# Reshaping a nanobody against a Balneolaceae response regulator

The target is a response regulator from Balneolaceae: MEIFIVEDDRVLQLMLKKMVERLGHHVSGTAINGSEATKEIITSTPDLLLMDIQLKDDIDGIQVVESVKKELDIPVIYITGNSDFKFQERANSFGYIDYLIKPISFETLTKSISKVNGIG

The starting nanobody, numbered sequentially along its chain, is: DVQLVESGGGSVQAGGSLRLSCAASGKIRHNYVLGWFRQAPGKEREGVAAGTPITGNTYYADSVKGRFTVSLDNAENTVYLQMNSLKPEDTALYYCAAGQPRLLESFLGGNPAYWGQGTQVTVSS

Backbone model:
């Protein structure tokens, strides 16, 4: 499975990449801000998005997903430090597989990814 | 490359049912859209129904809503089209198609990258 990671903290991004690879999946790309994420996701058409909500530019991860879903039908797992119910409601309006609050463990990520259809 | 093989076509009287299947093989990605198009003699090809296996989302043309059902078997890389309450207007050559994970309405309105050979469905009055 080709997985795209959007995370503005480079240490966390590398940690997520290593977790994804340990599961036997491939990281098709990474991004640290919303405008870059949107362009790269639409171009590379990954199988799954791991999406942080708070990003470095004025485009948050939910807006990225909104823009992507105007073009593509891709499953999303949010991984965020934001527990505000209002953001989760916004995220839910565009659909997601799971909404994970940081910090996350390898076991939590494994369980969440296993919810994606067609993942064996 | 992706290869698509349709089966299940045939002749049926109006009001009857048929089930089409399409087996996909080759380098199919988990996120590809699978769908059905049809072409009646002398008419342009039209999108009928589609689904994205990895999300489970489905979409139907207005002319078949409520009568046709798409189902997806991720383990077998197979898409099915259950056609109920068939009408003579449904007579066409039915094609399976596959492509990038576009929105399903856009998929049915576009030109997907991969096509099957087609299976004939004939509905007599």
């Amino acid at each position: 499975m080709e997985i795209f990671i959007v995370e503005d903290d480079r240490v966390l991004q590398l940690m997520l990449k290593k977790m994804v690879e340990r599961l036997g999946h491939h990281v098709s790309g990474t991004a640290i801000n919303g405008s870059e994420a949107t362009k790269e996701i639409i171009t590379s058409t990954p199988d799954l998005l791991l999406m942080d909500i708070q990003l470095k530019d004025d485009i948050d991860g939910i807006q990225v997903v909104e823009s992507v879903k105007k073009e593509l039908d891709i499953p999303v797992i949010y991984i965020t430090g934001n527990s505000d119910f209002k953001f989760q409601e916004r995220a839910n309006s565009f659909g997601y597989i799971d909404y994970l609050i940081k910090p996350i463990s390898f076991e939590t990520l494994t369980k969440s990814i296993s919810k994606v259809n067609g993942i064996g | 490359d992706v290869q698509l093989v349709e089966s299940g076509g045939g002749s049926v009287q109006a009001g009857g049912s048929l089930r089409l299947s399409c087996a996909a093989s080759g380098k199919i990605r988990h996120n590809y859209v699978l769908g059905w198009f049809r072409q009646a003699p002398g008419k342009e090809r039209e999108g009928v129904a589609a689904g994205t296996p990895i999300t489970g989302n489905t979409y139907y043309a207005d002319s078949v809503k409520g009568r046709f059902t798409v189902s997806l078997d991720n383990a077998e890389n197979t898409v099915y089209l259950q056609m109920n309450s068939l009408k003579p207007e449904d007579t066409a050559l039915y094609y399976c198609a596959a492509g990038q994970p576009r929105l399903l309405e856009s998929f049915l309105g576009g030109n997907p990258a991969y096509w099957g050979q087609g299976t004939q469905v004939t509905v007599s009055s």

All structures and binding effects described here are computed predictions, not measurements.

## Design 1: H30S+P101R+L103N

With H30S+P101R+L103N, the binder's affinity for the target will probably decrease. In the binder's CDR3 loop, P101 rests against target T45 and L103 against target K70, E71 and L72, while their backbones hydrogen-bond to those of target D73 and E71, respectively. H30, in CDR1, only grazes the surface. The variant cannot be placed reliably, perhaps because it gives up proline's rigidity. The starting sequence remains the working design.

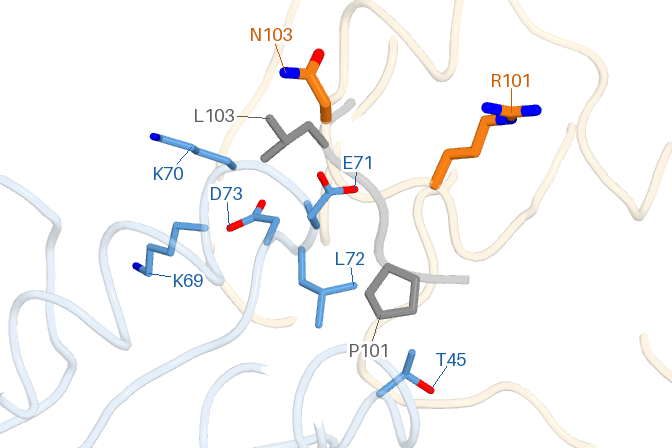
L103N and P101R near target T45 and K69 to D73, with old side chains gray, new ones orange and target residues blue. Each close-up shows one of several predicted models, with close polar atoms joined by dashes; the discussion ignores those that don't recur across predictions.

## Design 2: H30R+T55S

It would seem that H30R+T55S leaves predicted affinity lower. The binder's T55, in CDR2, hydrogen-bonds to target D73 and lies against D73, I74 and P75. Serine keeps the hydroxyl but lacks a methyl group that may support this fit. No dependable complex emerges, and the effect of H30R cannot be separated out. Neither replacement is kept.

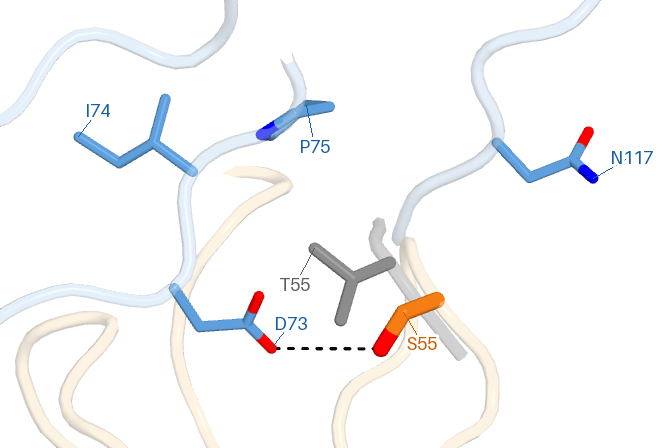
T55S beside target D73, I74 and P75.

## Design 3: R29D+N57K+P101F

As for R29D+N57K+P101F, the binder is predicted to end up binding worse. Its R29, in CDR1, forms a salt bridge with target D47 and hydrogen-bonds to target T45, so aspartate plausibly turns attraction into repulsion. The design also removes N57, a CDR2 hydrogen-bond partner of target D73, and the CDR3 proline. Its binding geometry is uncertain, and the working design stands.

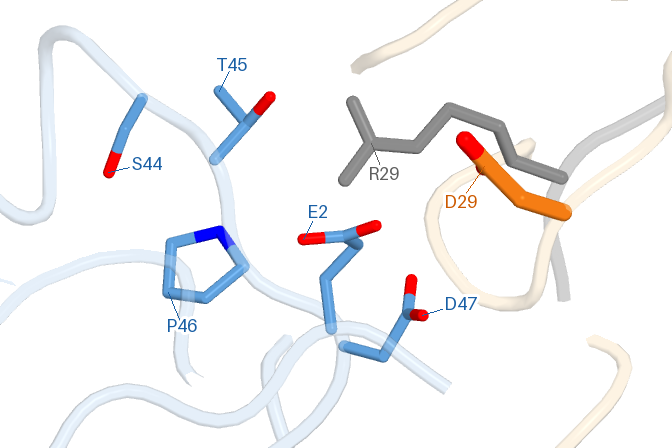
R29D, laid onto the earlier design's pose, near target S44, T45, P46 and D47.

## Design 4: N31K+L103S

If N31K+L103S were made, binding would probably be compromised. The binder's N31, in CDR1, hydrogen-bonds to target D47 and the backbone of target T45 and P46. Lysine might seem a good match for aspartate, but it is longer and cannot both donate and accept hydrogen bonds as an amide does. Serine meanwhile strips most of the bulk from binder position 103. Without a trustworthy pose, either could be responsible, and both are dropped.

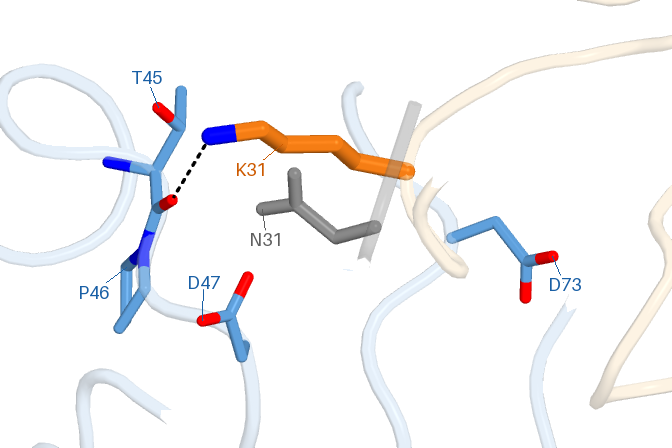
N31K among target T45, P46, D47 and D73.

## Design 5: T52K+P101T+L103N

In the event of T52K+P101T+L103N, affinity is expected to fall. The binder's T52, in CDR2, hydrogen-bonds to target D73, the same residue whose backbone pairs with binder P101. A long lysine may crowd this spot despite its favorable charge, and the other replacements may loosen CDR3. The prediction settles on no clear arrangement, so the starting sequence stays.

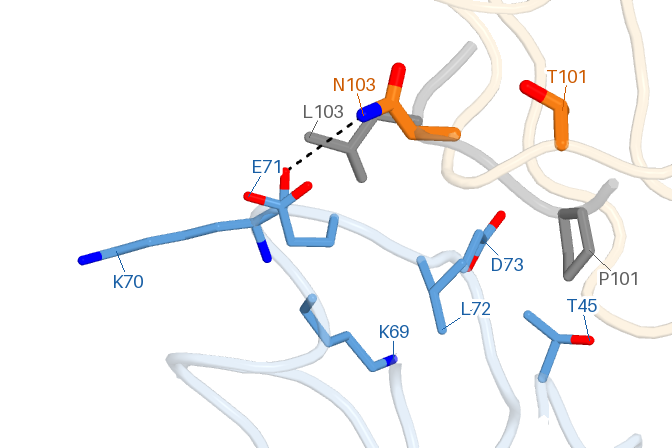
L103N and P101T facing target T45 and K69 to D73.

## Design 6: H30R+S106K+F107W

H30R+S106K+F107W appears to leave predicted affinity higher. Where histidine made only glancing contact, the binder's R30 now lies against target M1 and G118. In CDR3, K106 reaches the backbone of target K70 with a hydrogen bond the short serine did not make. Neither aromatic residue at binder position 107 touches the target steadily.

Elsewhere, CDR2 gains contact with target N117, G118 and I119, while binder L103 loses its packing against target K70 and E71. The reach of the new basic side chains may explain the gain, though none of the replacements is isolated. All three enter the working design.

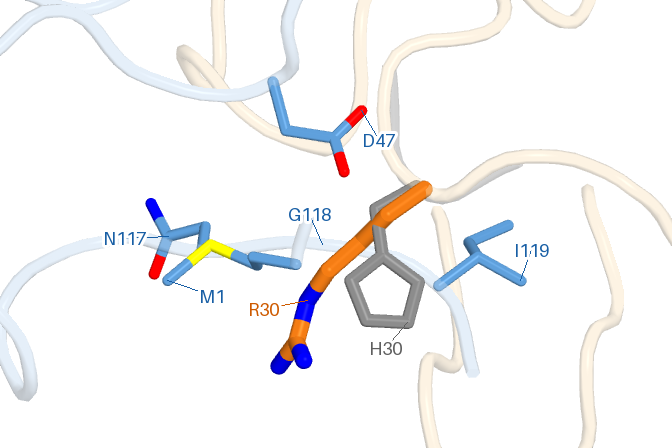
H30R near target M1, D47 and G118.

## Design 7: R30S+P101R+K106N

With R30S+P101R+K106N, the modelled binder ends up binding far worse. Serine and asparagine are probably too short to reproduce R30's packing on target M1 and G118 or K106's bond to target K70. The proline beside target T45 is also gone, and once more no convincing complex forms. Design 6 remains the working design.

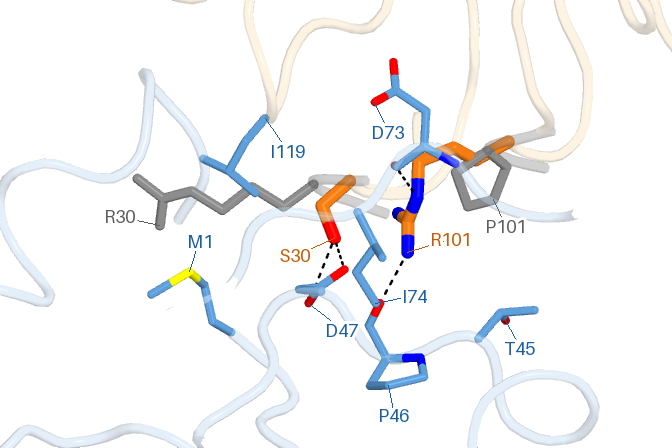
P101R and R30S with target M1, T45, D47 and D73.

## Design 8: P53N+I54F+T55W

Were P53N+I54F+T55W made, predicted binding would be severely compromised. This stretch of CDR2 fits closely: P53 meets target G118 and I119, I54 nestles among target D47, P75 and V116 to G118, and T55 bonds to target D73. Large aromatic rings may overfill the space, and tryptophan removes threonine's hydroxyl. The variant has no reliable placement and is set aside.

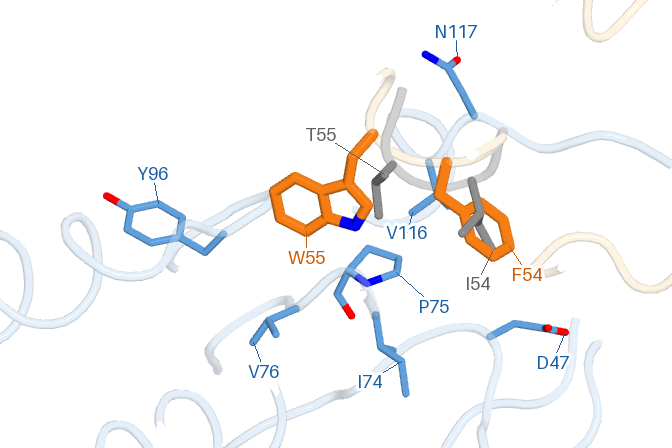
I54F and T55W near target D47, I74, P75 and V116.

## Design 9: L103I

With L103I, affinity is predicted to increase. In the working design, leucine offers only a backbone hydrogen bond to target E71. Isoleucine keeps it and restores packing against target K70, E71 and L72, although the binder's framework N74 loses a hydrogen bond to target G118. Branching closer to the backbone may suit this surface in the loop's present shape. This lone replacement earns the credit and is carried forward.

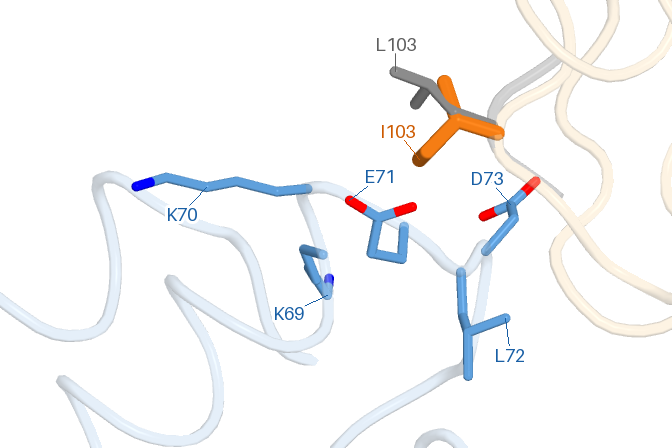
L103I against target K70, E71 and L72.

## Design 10: Y32I+I103L+K106R

It would seem that Y32I+I103L+K106R lowers computed affinity. In CDR1, I32 gains a contact with target I119 that tyrosine lacked. The binder's L103 shifts its packing toward target K69 and away from L72, while R106 preserves lysine's bond to the target K70 backbone and its salt bridge with target E71. These contacts do not explain the decline, though undoing the previous replacement may contribute. Design 9 stays.

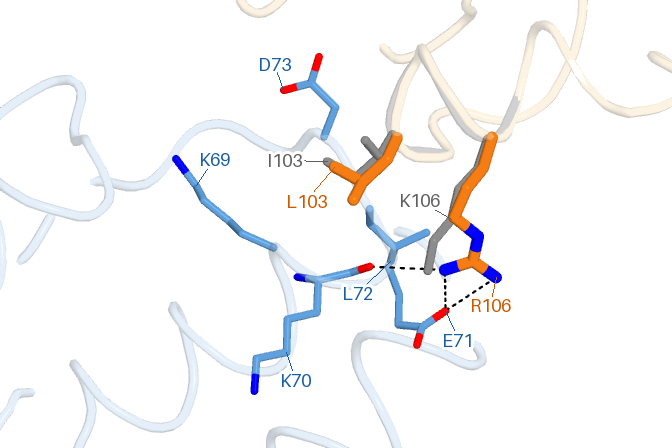
I103L and K106R alongside target K69 to D73.

## Design 11: P101T+I103L+L104V

As for P101T+I103L+L104V, the binder is expected to bind much worse. Its L104 only brushes target D73, but P101 and I103 supply both packing and backbone pairing, the latter with target D73 and E71. Changing them together may disturb the loop shape that aligns those bonds, though the new pose is too uncertain to tell. The working design is unchanged.

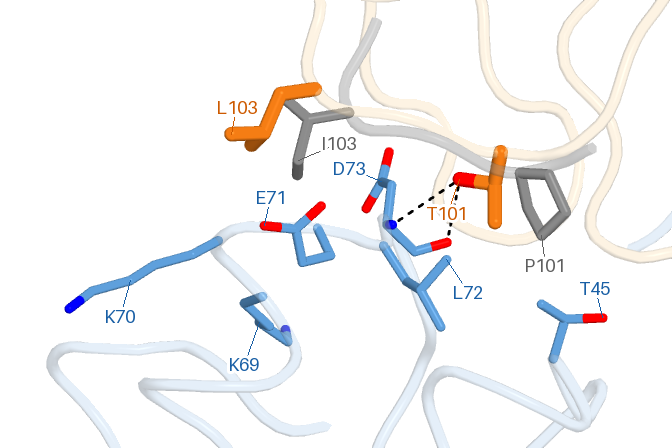
I103L and P101T near target T45, E71 and D73.

## Design 12: Q100R+R102L+I103Q

If Q100R+R102L+I103Q were made, predicted binding would improve. In CDR3, R100 hydrogen-bonds to the backbone of target I42, in a helix, where glutamine had no steady partner. L102 skims the surface much as arginine did. Q103 gives up isoleucine's packing but holds the backbone bond to target E71, so a hydrophobic side chain appears dispensable here.

The binder's R29 and N31 also gain bonds to the backbone of target S44 and P46, respectively. The added polar contacts may outweigh the lost packing, but the credit belongs to the set, which joins the working design.

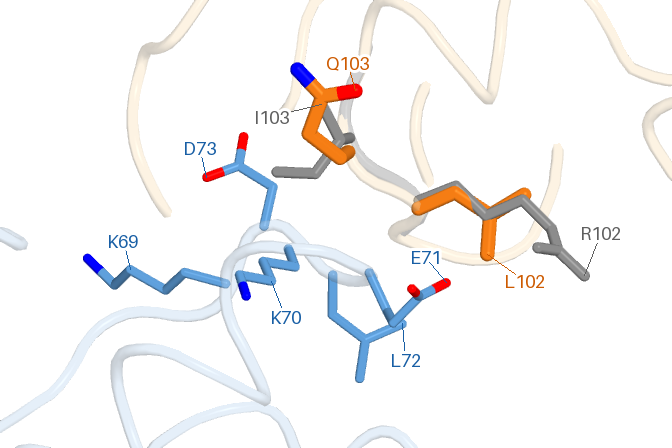
I103Q and R102L beside target K69 to D73.

## Design 13: P53F+K106R

In the event of P53F+K106R, modelled affinity drops sharply. The binder's P53 has no steady contact by now, whereas F53 bonds through its backbone to target N117. R106 keeps the salt bridge to target E71 and adds a bond to the K70 backbone, and binder Q103 gains contacts too. However, binder T52 leaves target D73 and binder R30 leaves target M1. Losing proline may reshape CDR2, but the contacts alone do not account for so large a fall. Both replacements are discarded.

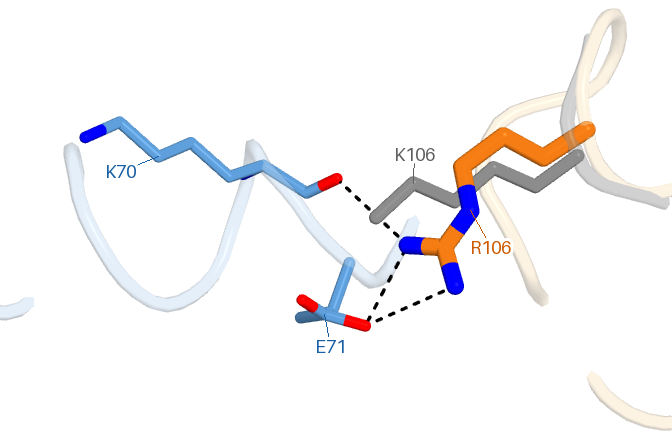
K106R next to target K70 and E71.

## Design 14: G56A

G56A would seem to leave predicted affinity about where it was. Glycine at this CDR2 position makes no lasting contact, and alanine's methyl only just reaches target N117. Binder Q103 gains bonds to the backbone of target K69 and L72, while binder T55 and N57 lose packing against target I74 and D73, respectively. These shifts may cancel out, and the working design keeps glycine.

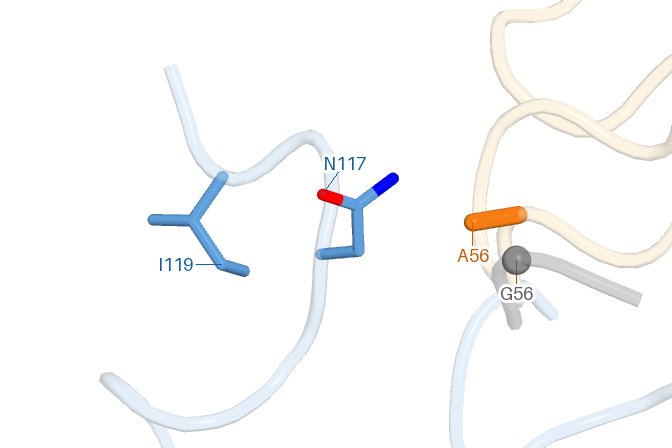
G56A near target N117 and I119.

## Design 15: L102G+Q103L+K106R

With L102G+Q103L+K106R, the binder ends up with far weaker predicted binding. L103 touches target K70 and R106 keeps the salt bridge to target E71, but the backbone bonds from binder positions 101 and 103 to target D73 and E71 vanish. So do the bonds from binder R100 to target I42 and binder N31 to target D47. Although position 102 hardly meets the target, glycine there may make CDR3 too flexible to hold its alignment. Design 12 remains the working design.

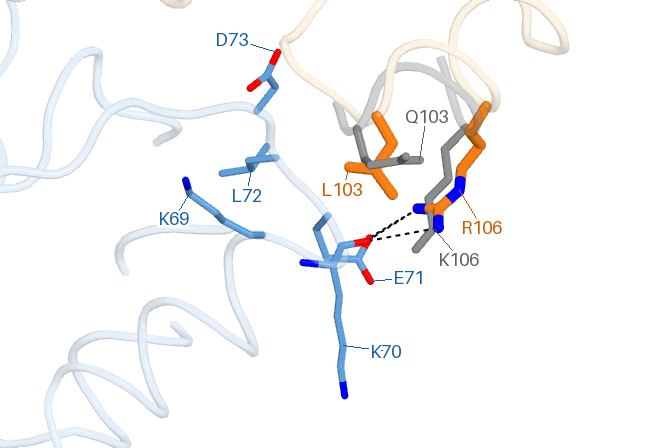
Q103L and K106R facing target K69 to D73.

## Design 16: V33T+T52S

If V33T+T52S were made, binding would be expected to improve. Neither valine nor threonine at CDR1 position 33 contacts the target steadily. The binder's S52 gives up threonine's hydrogen bond and packing with target D73, and merely grazes target D73 and N117. The contacts do not explain the gain, which might come from how the loops settle against each other. Both replacements are kept.

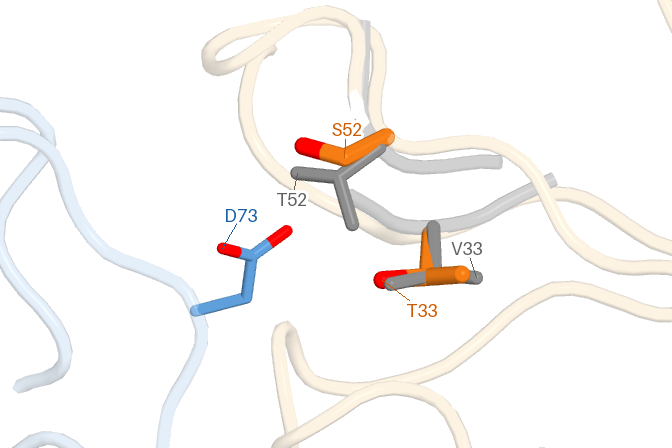
T52S and V33T with target D73.

## What this target wants from a binder

Design 16 is the best overall, with a confidently modelled interface and far better predicted binding than the start. It carries H30R+V33T+T52S+Q100R+R102L+L103Q+S106K+F107W.

Its sequence is: DVQLVESGGGSVQAGGSLRLSCAASGKIRRNYTLGWFRQAPGKEREGVAAGSPITGNTYYADSVKGRFTVSLDNAENTVYLQMNSLKPEDTALYYCAAGRPLQLEKWLGGNPAYWGQGTQVTVSS

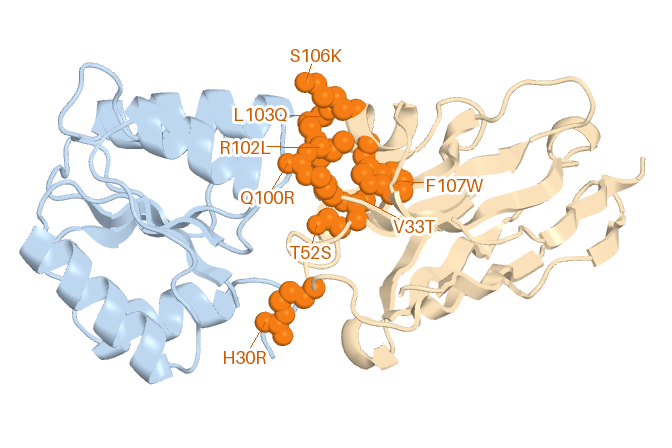
The whole final complex, with the target pale blue, the binder pale orange and side chains that differ from the start as orange spheres.

The predictions favor a binder that meets the target's acidic side chains and exposed backbone with well-placed polar groups. In CDR1, that means a positive R29 and a compact amide at N31 for target S44 to D47, with a long R30 lying against target M1 and D47. In CDR2, it means small hydrogen-bonding T55 and N57 for target D73, an aliphatic I54 for target P75 and V116, and P53 presenting its backbone to target N117.

In CDR3, the predictions favor backbone pairing from P101 and Q103 to target D73 and E71, flanked by long basic residues: R100 for the backbone of target I42, and K106 for target K70 and E71. Binder position 103 accommodates isoleucine or glutamine, each with its backbone bond intact.

The binder changes to avoid are replacing P101, reversing the charge at 29, putting lysine at 31, adding bulky side chains to CDR2, and using glycine at 102 or arginine at 106. Each appears only in designs predicted to bind worse, but always alongside other replacements, so the individual costs remain inferences. Extra contacts alone do not ensure better predicted binding, and the favored designs all preserve the CDR3 backbone pairing.